# Designing a nanobody against a Streptomyces MmpS family membrane protein

Target, an MmpS family membrane protein from *Streptomyces*: MLDTGDDRADKESAVPTAAVTYEVLGEGTADITYRGDGDDDRADTVKNAELPWKKTVDVPLGTAPVISITLGEKGGEASCTLAVRGKHVQRSTASGAYGRSTCTTELSAPEPSAPTEETG

Starting nanobody, numbered sequentially rather than by an antibody scheme: EVQLQESGGGLVQAGGSLRLSCAASGRTGGLAIMGWFRQAPGKEREFVAEIMRSGGATYYADSVKGRFTISRDNAKNTVYLQMNSLKPEDTAVYYCAAVAAGDPDFNYWGQGTQVTVSS

Structure prediction before any mutation:
């Protein structure tokens, strides 16, 4: 069933979030900057991260998760991917010396309570 | 639907400083990253610096670390690039650029402002 209006369709708990998984695929290393899940909405940077690299964070609805990757002088190829609640939503590939790519999406703001919980 | 307008370029002696500004207008609430790129004559456009809207994290190209600082004024929808200890090899057209949420790349670009560093 479910999830129905017996959710108390109301604002009883903490700020709504969605689980966001950042992944960087490829070989070697890359510099990675991404929006984390810290108390003050911090972004984090990981220098020379070993690939593949993966991190899951809870991101508030109504905001935009973002990851940016940068290759070093020797180049290569790496891709970022972004998934929301396990569903892949974007991929982008960096290549070559100092190649860059970014993945980001929009998380919709929470919807107002609805009187009916039909599917669809 | 986002427009970016750079200002602050000019001619400066080596060792000097300039501050570039980029004002964003239009649908700016969806921007996730703003940044600067540059293109010298005969070279490909290269990344210089970026700043994330949330949290203010920055990332710099190795060639400018320690000399350039990117910052943002959210109330004015403006980003700045403070360029100190300028060198002749910093001579280029500098472009402001932005990434919107949902778009994977820097898809919004300003028209560019020339920076010339004389020895």
């Amino acid at each position: 069933m479910l999830d129905t209006g017996d959710d108390r369709a109301d604002k009883e708990s903490a700020v709504p979030t969605a689980a966001v998984t950042y992944e960087v695929l490829g070989e070697g290393t890359a510099d990675i900057t991404y929006r984390g899940d810290g108390d003050d909405d911090r972004a984090d940077t990981v220098k020379n991260a070993e690939l593949p690299w993966k991190k899951t964070v809870d991101v508030p609805l109504g905001t935009a998760p973002v990851i940016s990757i940068t290759l070093g002088e020797k180049g290569g190829e790496a891709s970022c991917t972004l998934a929301v609640r396990g569903k892949h939503v974007q991929r982008s590939t960096a290549s070559g010396a100092y190649g860059r790519s970014t993945c980001t999406t929009e998380l919709s703001a929470p919807e107002p309570s609805a009187p009916t919980e039909e599917t669809g | 639907e986002v427009q970016l307008q750079e200002s602050g370029g000019g001619l400066v002696q080596a060792g000097g400083s300039l501050r570039l500004s980029c004002a964003a207008s239009g649908r700016t609430g969806g921007l996730a990253i703003m940044g600067w790129f540059r293109q010298a004559p005969g070279k490909e456009r290269e990344f210089v610096a970026e700043i994330m809207r949330s949290g203010g994290a920055t990332y710099y190209a190795d060639s400018v670390k320690g000399r350039f600082t990117i910052s943002r004024d959210n109330a004015k929808n403006t980003v700045y690039l403070q360029m100190n200890s300028l060198k002749p090899e910093d001579t280029a057209v500098y472009y402001c650029a932005a990434v919107a949420a949902g778009d994977p790349d820097f898809n919004y670009w300003g028209q560019g402002t020339q920076v010339t560093v004389s020895s």

All structures and binding effects here are model predictions, not experimental findings.

## 1. A57I

The binder's A57, in CDR2, rests against target A43. Following A57I, the complex is predicted to be much less stable, with no reliable binding pose. Isoleucine's branched side chain may not fit the loop as it stands, so the starting design remains the current lead.

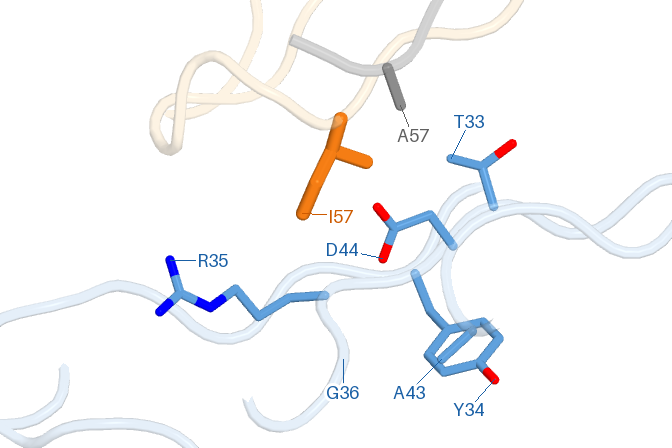
A57I near target A43 and D44, with the old side chain gray, the new one orange and target residues blue. Throughout, dashed lines are the polar contacts of just the one model drawn; some don't hold up in repeat predictions, and the text doesn't count them.

## 2. F106I

F106, in the binder's CDR3, has no consistent contact with the target. The predicted interaction suffers badly with F106I, and the binder finds no clear placement. Target contacts do not explain this, though the aromatic ring may support CDR3 itself.

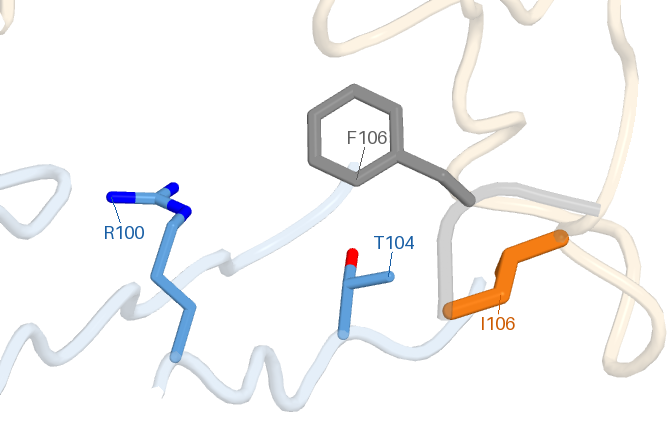
F106I overlaid on the earlier pose, near target R100 and T104.

## 3. G55A/G102L

G55 in CDR2 grazes target D41, R42 and A43, while G102 in CDR3 uses its backbone to hydrogen-bond with target Q90 and T104. The predicted verdict on G55A/G102L is a large loss, with no dependable pose. Glycine allows tight turns and close approaches, so either replacement could be responsible.

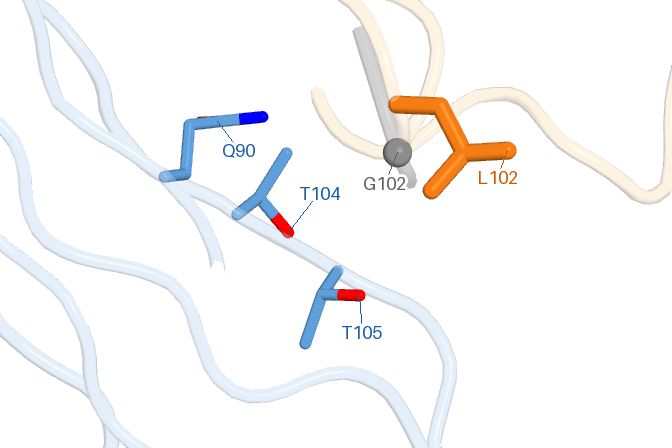
G102L with target Q90, T104 and T105.

## 4. I33F

I33, in CDR1, sits against V66 on a target strand. Given I33F, the binder will likely bind far worse, and its position becomes uncertain. An aromatic ring is probably too large for this small hydrophobic contact.

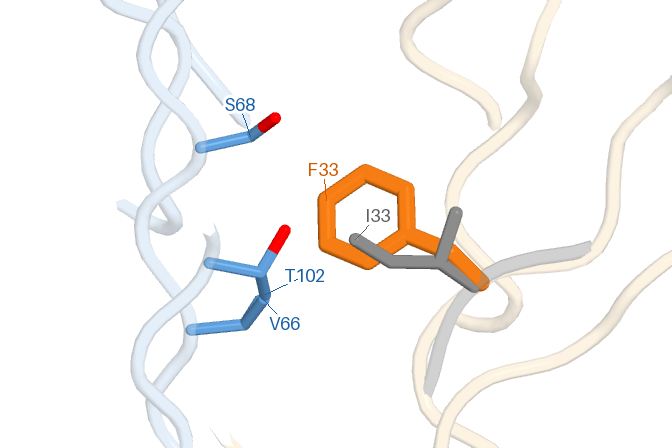
I33F overlaid on the earlier pose, near target V66, S68 and T102.

## 5. G55L/A57V

Both positions face target A43, which G55 brushes and A57 leans on. G55L/A57V greatly weakens predicted binding, leaving no convincing pose. Added bulk may distort the CDR2 turn, but the two effects cannot be separated.

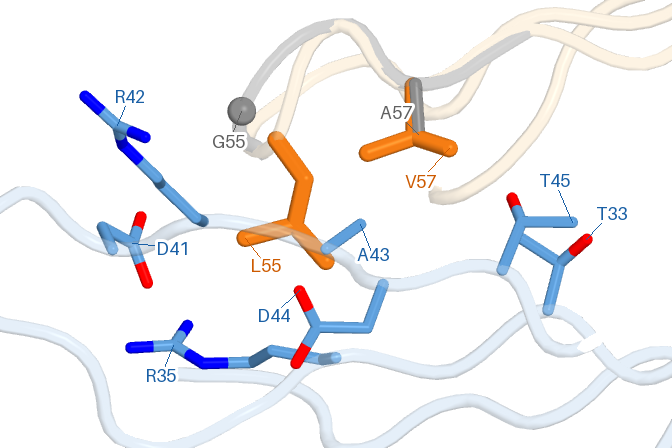
G55L/A57V overlaid on the earlier pose, near target D41, R42 and A43.

## 6. S54P

S54, in CDR2, makes only glancing contact with target R35. Taken alone, the S54P variant is predicted to bind more tightly than the current lead. The proline nestles against target R35 and V66, and its ring plausibly adds nonpolar contact while steadying the loop. This variant becomes the current lead.

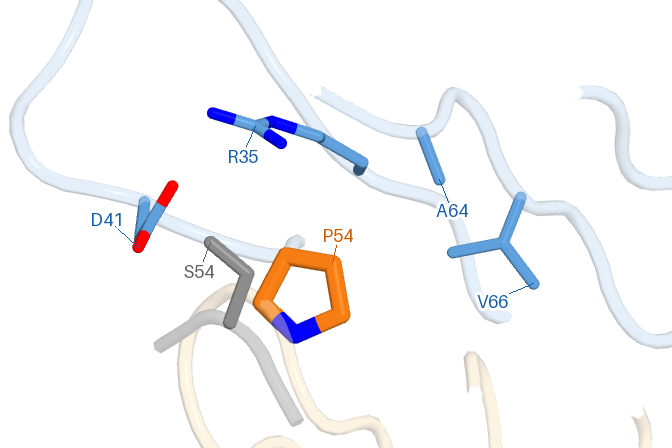
S54P with target R35, A64 and V66.

## 7. G102L

The binder's G102 holds its backbone hydrogen bonds to target Q90 and T104. Following G102L, the modelled complex is far less stable and has no well-defined pose. Leucine is therefore enough to cause a loss without G55A, probably because it crowds a spot where CDR3 runs close to the target.

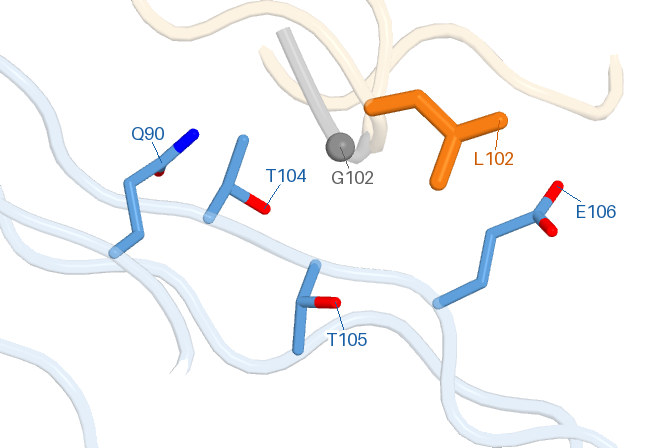
G102L with target Q90, T104, T105 and E106.

## 8. P54F/Y59L

P54 contacts target R35 and V66. Y59, also in CDR2, hydrogen-bonds to target D31 and lies against both it and T70. The predicted interaction suffers heavily with P54F/Y59L, and no trustworthy pose emerges. Leucine cannot supply tyrosine's hydrogen bond and phenylalanine may be oversized, but neither is tested alone.

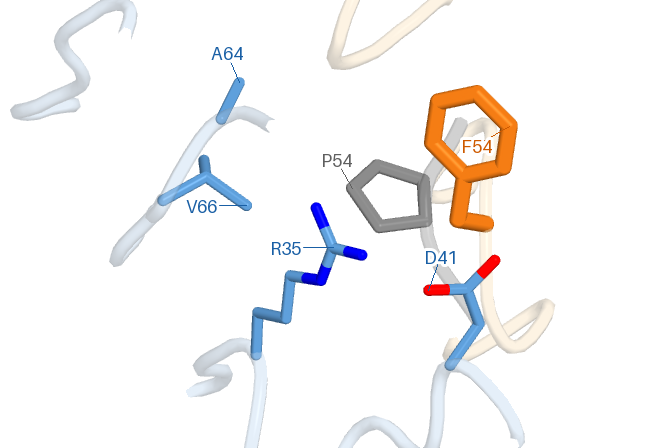
P54F with target R35, A64 and V66.

## 9. P54D/A57I

P54 lies against target R35 and V66, and A57 against target A43. For P54D/A57I, the predicted verdict is a gain.

D54 hydrogen-bonds to the backbone of target A64, while I57 meets target T33 and D44. The binder's M52 loses contact with target I67, but its D105, in CDR3, gains hydrogen bonds to target S92 and the backbone of T102.

A57I fared badly in the starting design, so its effect seems to depend on its neighbors. Perhaps aspartate anchors the loop in a position that makes room for isoleucine. Both substitutions enter the current lead.

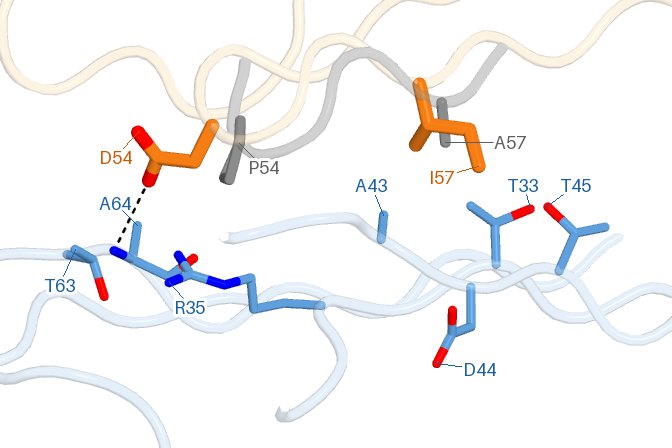
P54D/A57I with target T33, D44, T63 and A64.

## 10. G102F/P104A

In CDR3, G102 hydrogen-bonds through its backbone to target Q90 and T104, and P104 rests on that same Q90. Given G102F/P104A, the binder is expected to bind much worse, with no settled pose. Phenylalanine may crowd the site as leucine seemed to, while alanine gives up proline's rigidity. Either could account for the result.

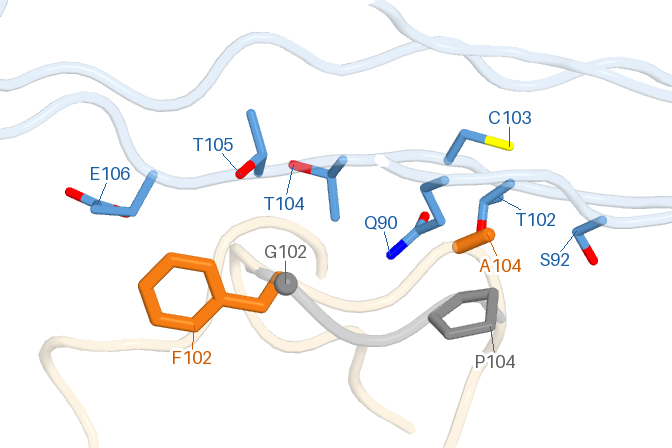
G102F/P104A overlaid on the earlier pose, near target Q90 and T104.

## 11. D105S/F106I

The binder's D105 hydrogen-bonds to target S92, S101 and the backbone of T102, and F106 just reaches target R100. D105S/F106I sharply weakens predicted binding, and the binder cannot be placed reliably. Serine may be too short to maintain that network, but F106I already caused a loss alone, so the cost of D105S is unknown.

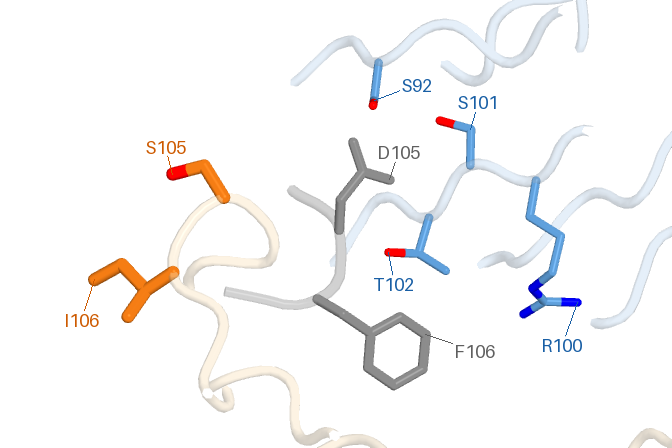
D105S/F106I overlaid on the earlier pose, near target S92, R100, S101 and T102.

## 12. I33V/G102S

I33 touches target V66, and G102 makes its backbone bonds to target Q90 and T104. The I33V/G102S variant is predicted to bind more tightly than the current lead.

V33 keeps the contact with target V66, and the binder's M52 gains one with target R35. S102 only skims target Q90, so glycine's hydrogen bonds are evidently dispensable here. Both new residues are small, which may let the surfaces settle together, though the contacts do not show which one helps. Both are carried forward.

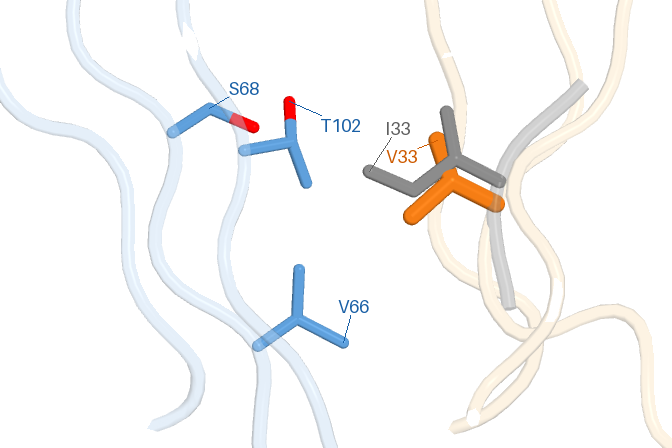
I33V with target V66, S68 and T102.

## 13. V33Y/D54S

V33 sits on target V66, while D54 touches target T63 and hydrogen-bonds to the backbone of A64. Following V33Y/D54S, the complex is predicted to be much less stable, without a credible pose. Tyrosine echoes the bulky phenylalanine tried at position 33, and serine may lose the link to A64. The blame cannot be divided.

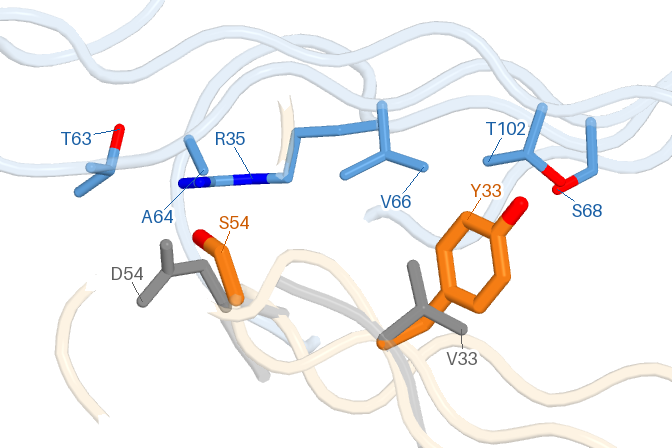
V33Y/D54S overlaid on the earlier pose, near target T63, A64 and V66.

## 14. D54S/G55R

D54 engages target T63 and A64, and neighboring G55 now lightly touches target R35. The modelled interaction suffers severely with D54S/G55R, leaving the pose unresolved. Arginine could strain the turn or repel target R35, and serine, although present in the starting design, may not support the loop with I57 in place.

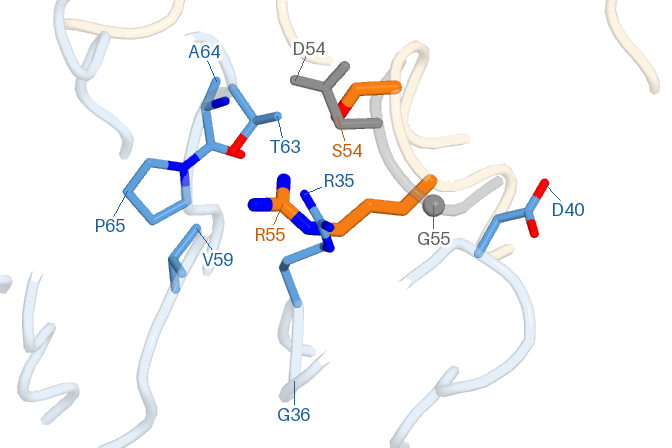
D54S/G55R overlaid on the earlier pose, near target R35, T63 and A64.

## 15. G56A

G56, in CDR2, makes no lasting contact with the target. The predicted verdict on G56A is a large loss, with no reliable pose. Contacts offer no explanation, but the turn may need a backbone shape that only glycine adopts easily.

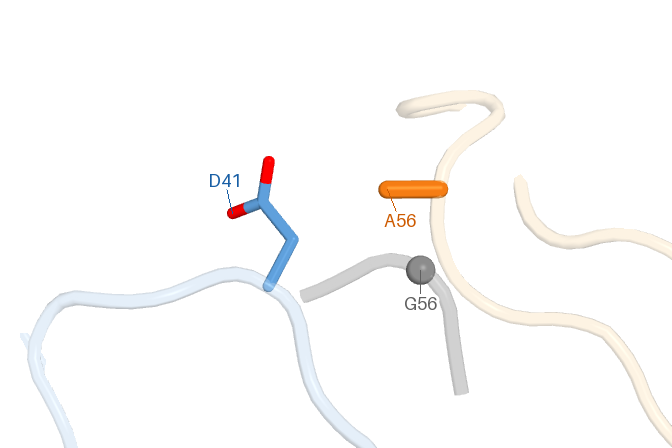
G56A near target D41.

## 16. R53H/D54P

R53, in CDR2, forms a salt bridge with target E106, and D54 contacts target T63 and A64. Given R53H/D54P, the binder will likely bind far worse, and no clear pose remains. Histidine is shorter than arginine and mostly uncharged, while proline has no side-chain group to bond with A64. Proline helped earlier, but in place of serine and with different neighbors, so its share here is uncertain.

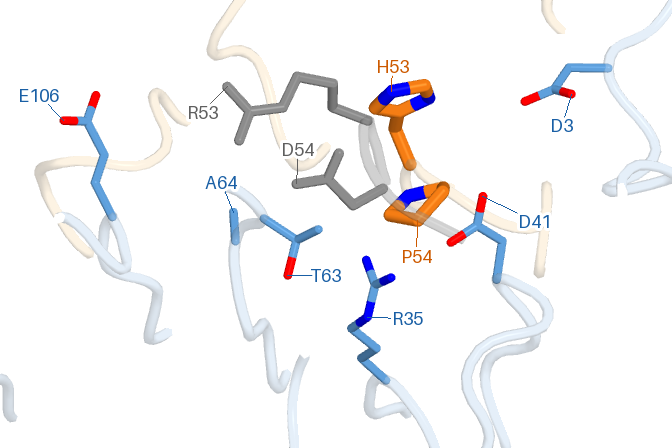
R53H/D54P with target T63, A64 and E106.

## What this target wants from a binder

The best design comes from variant 12 and carries I33V/S54D/A57I/G102S relative to the start. It is predicted to bind far better than the starting nanobody, with a confidently modelled interface.

Final sequence: EVQLQESGGGLVQAGGSLRLSCAASGRTGGLAVMGWFRQAPGKEREFVAEIMRDGGITYYADSVKGRFTISRDNAKNTVYLQMNSLKPEDTAVYYCAAVAASDPDFNYWGQGTQVTVSS

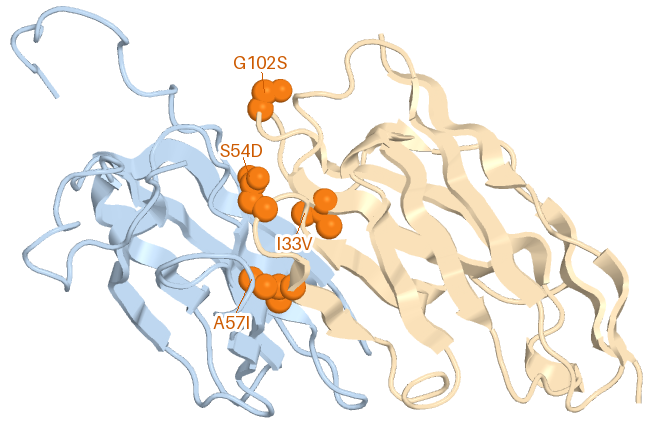
The final complex, with the target pale blue, the binder pale orange and side chains that differ from the start as orange spheres.

The predictions favor compact hydrophobic contact with the target's strands, supported by well-placed polar groups. The binder's V33 and M52 share target V66, and M52 also reaches target T33, Y34 and R35. I57 ends up against target R35, and its only favorable showing comes alongside D54. Binder A32, V99, A101 and P104 cover target T104, T102, T105/E106 and Q90, respectively.

Among the polar contacts, the favored design has aspartate at 54 for the backbone of target A64, and at 105 for target S92 and the backbone of T102. Tyrosine at 59 bonds to target D31, and arginine at 53 pairs with target E106. Binder E50 engages target S68 and R100, with framework F47 also resting on R100, and binder D62 pairs with target K47. Most of these contacts are never tested individually.

Above all, the predictions argue against bulk in tight places. They favor valine or isoleucine over aromatics at binder position 33, and serine or glycine over large hydrophobic residues at 102. They also favor keeping G56, F106 and, less certainly, G55, which touch the target little or not at all but may hold the binding loops in shape.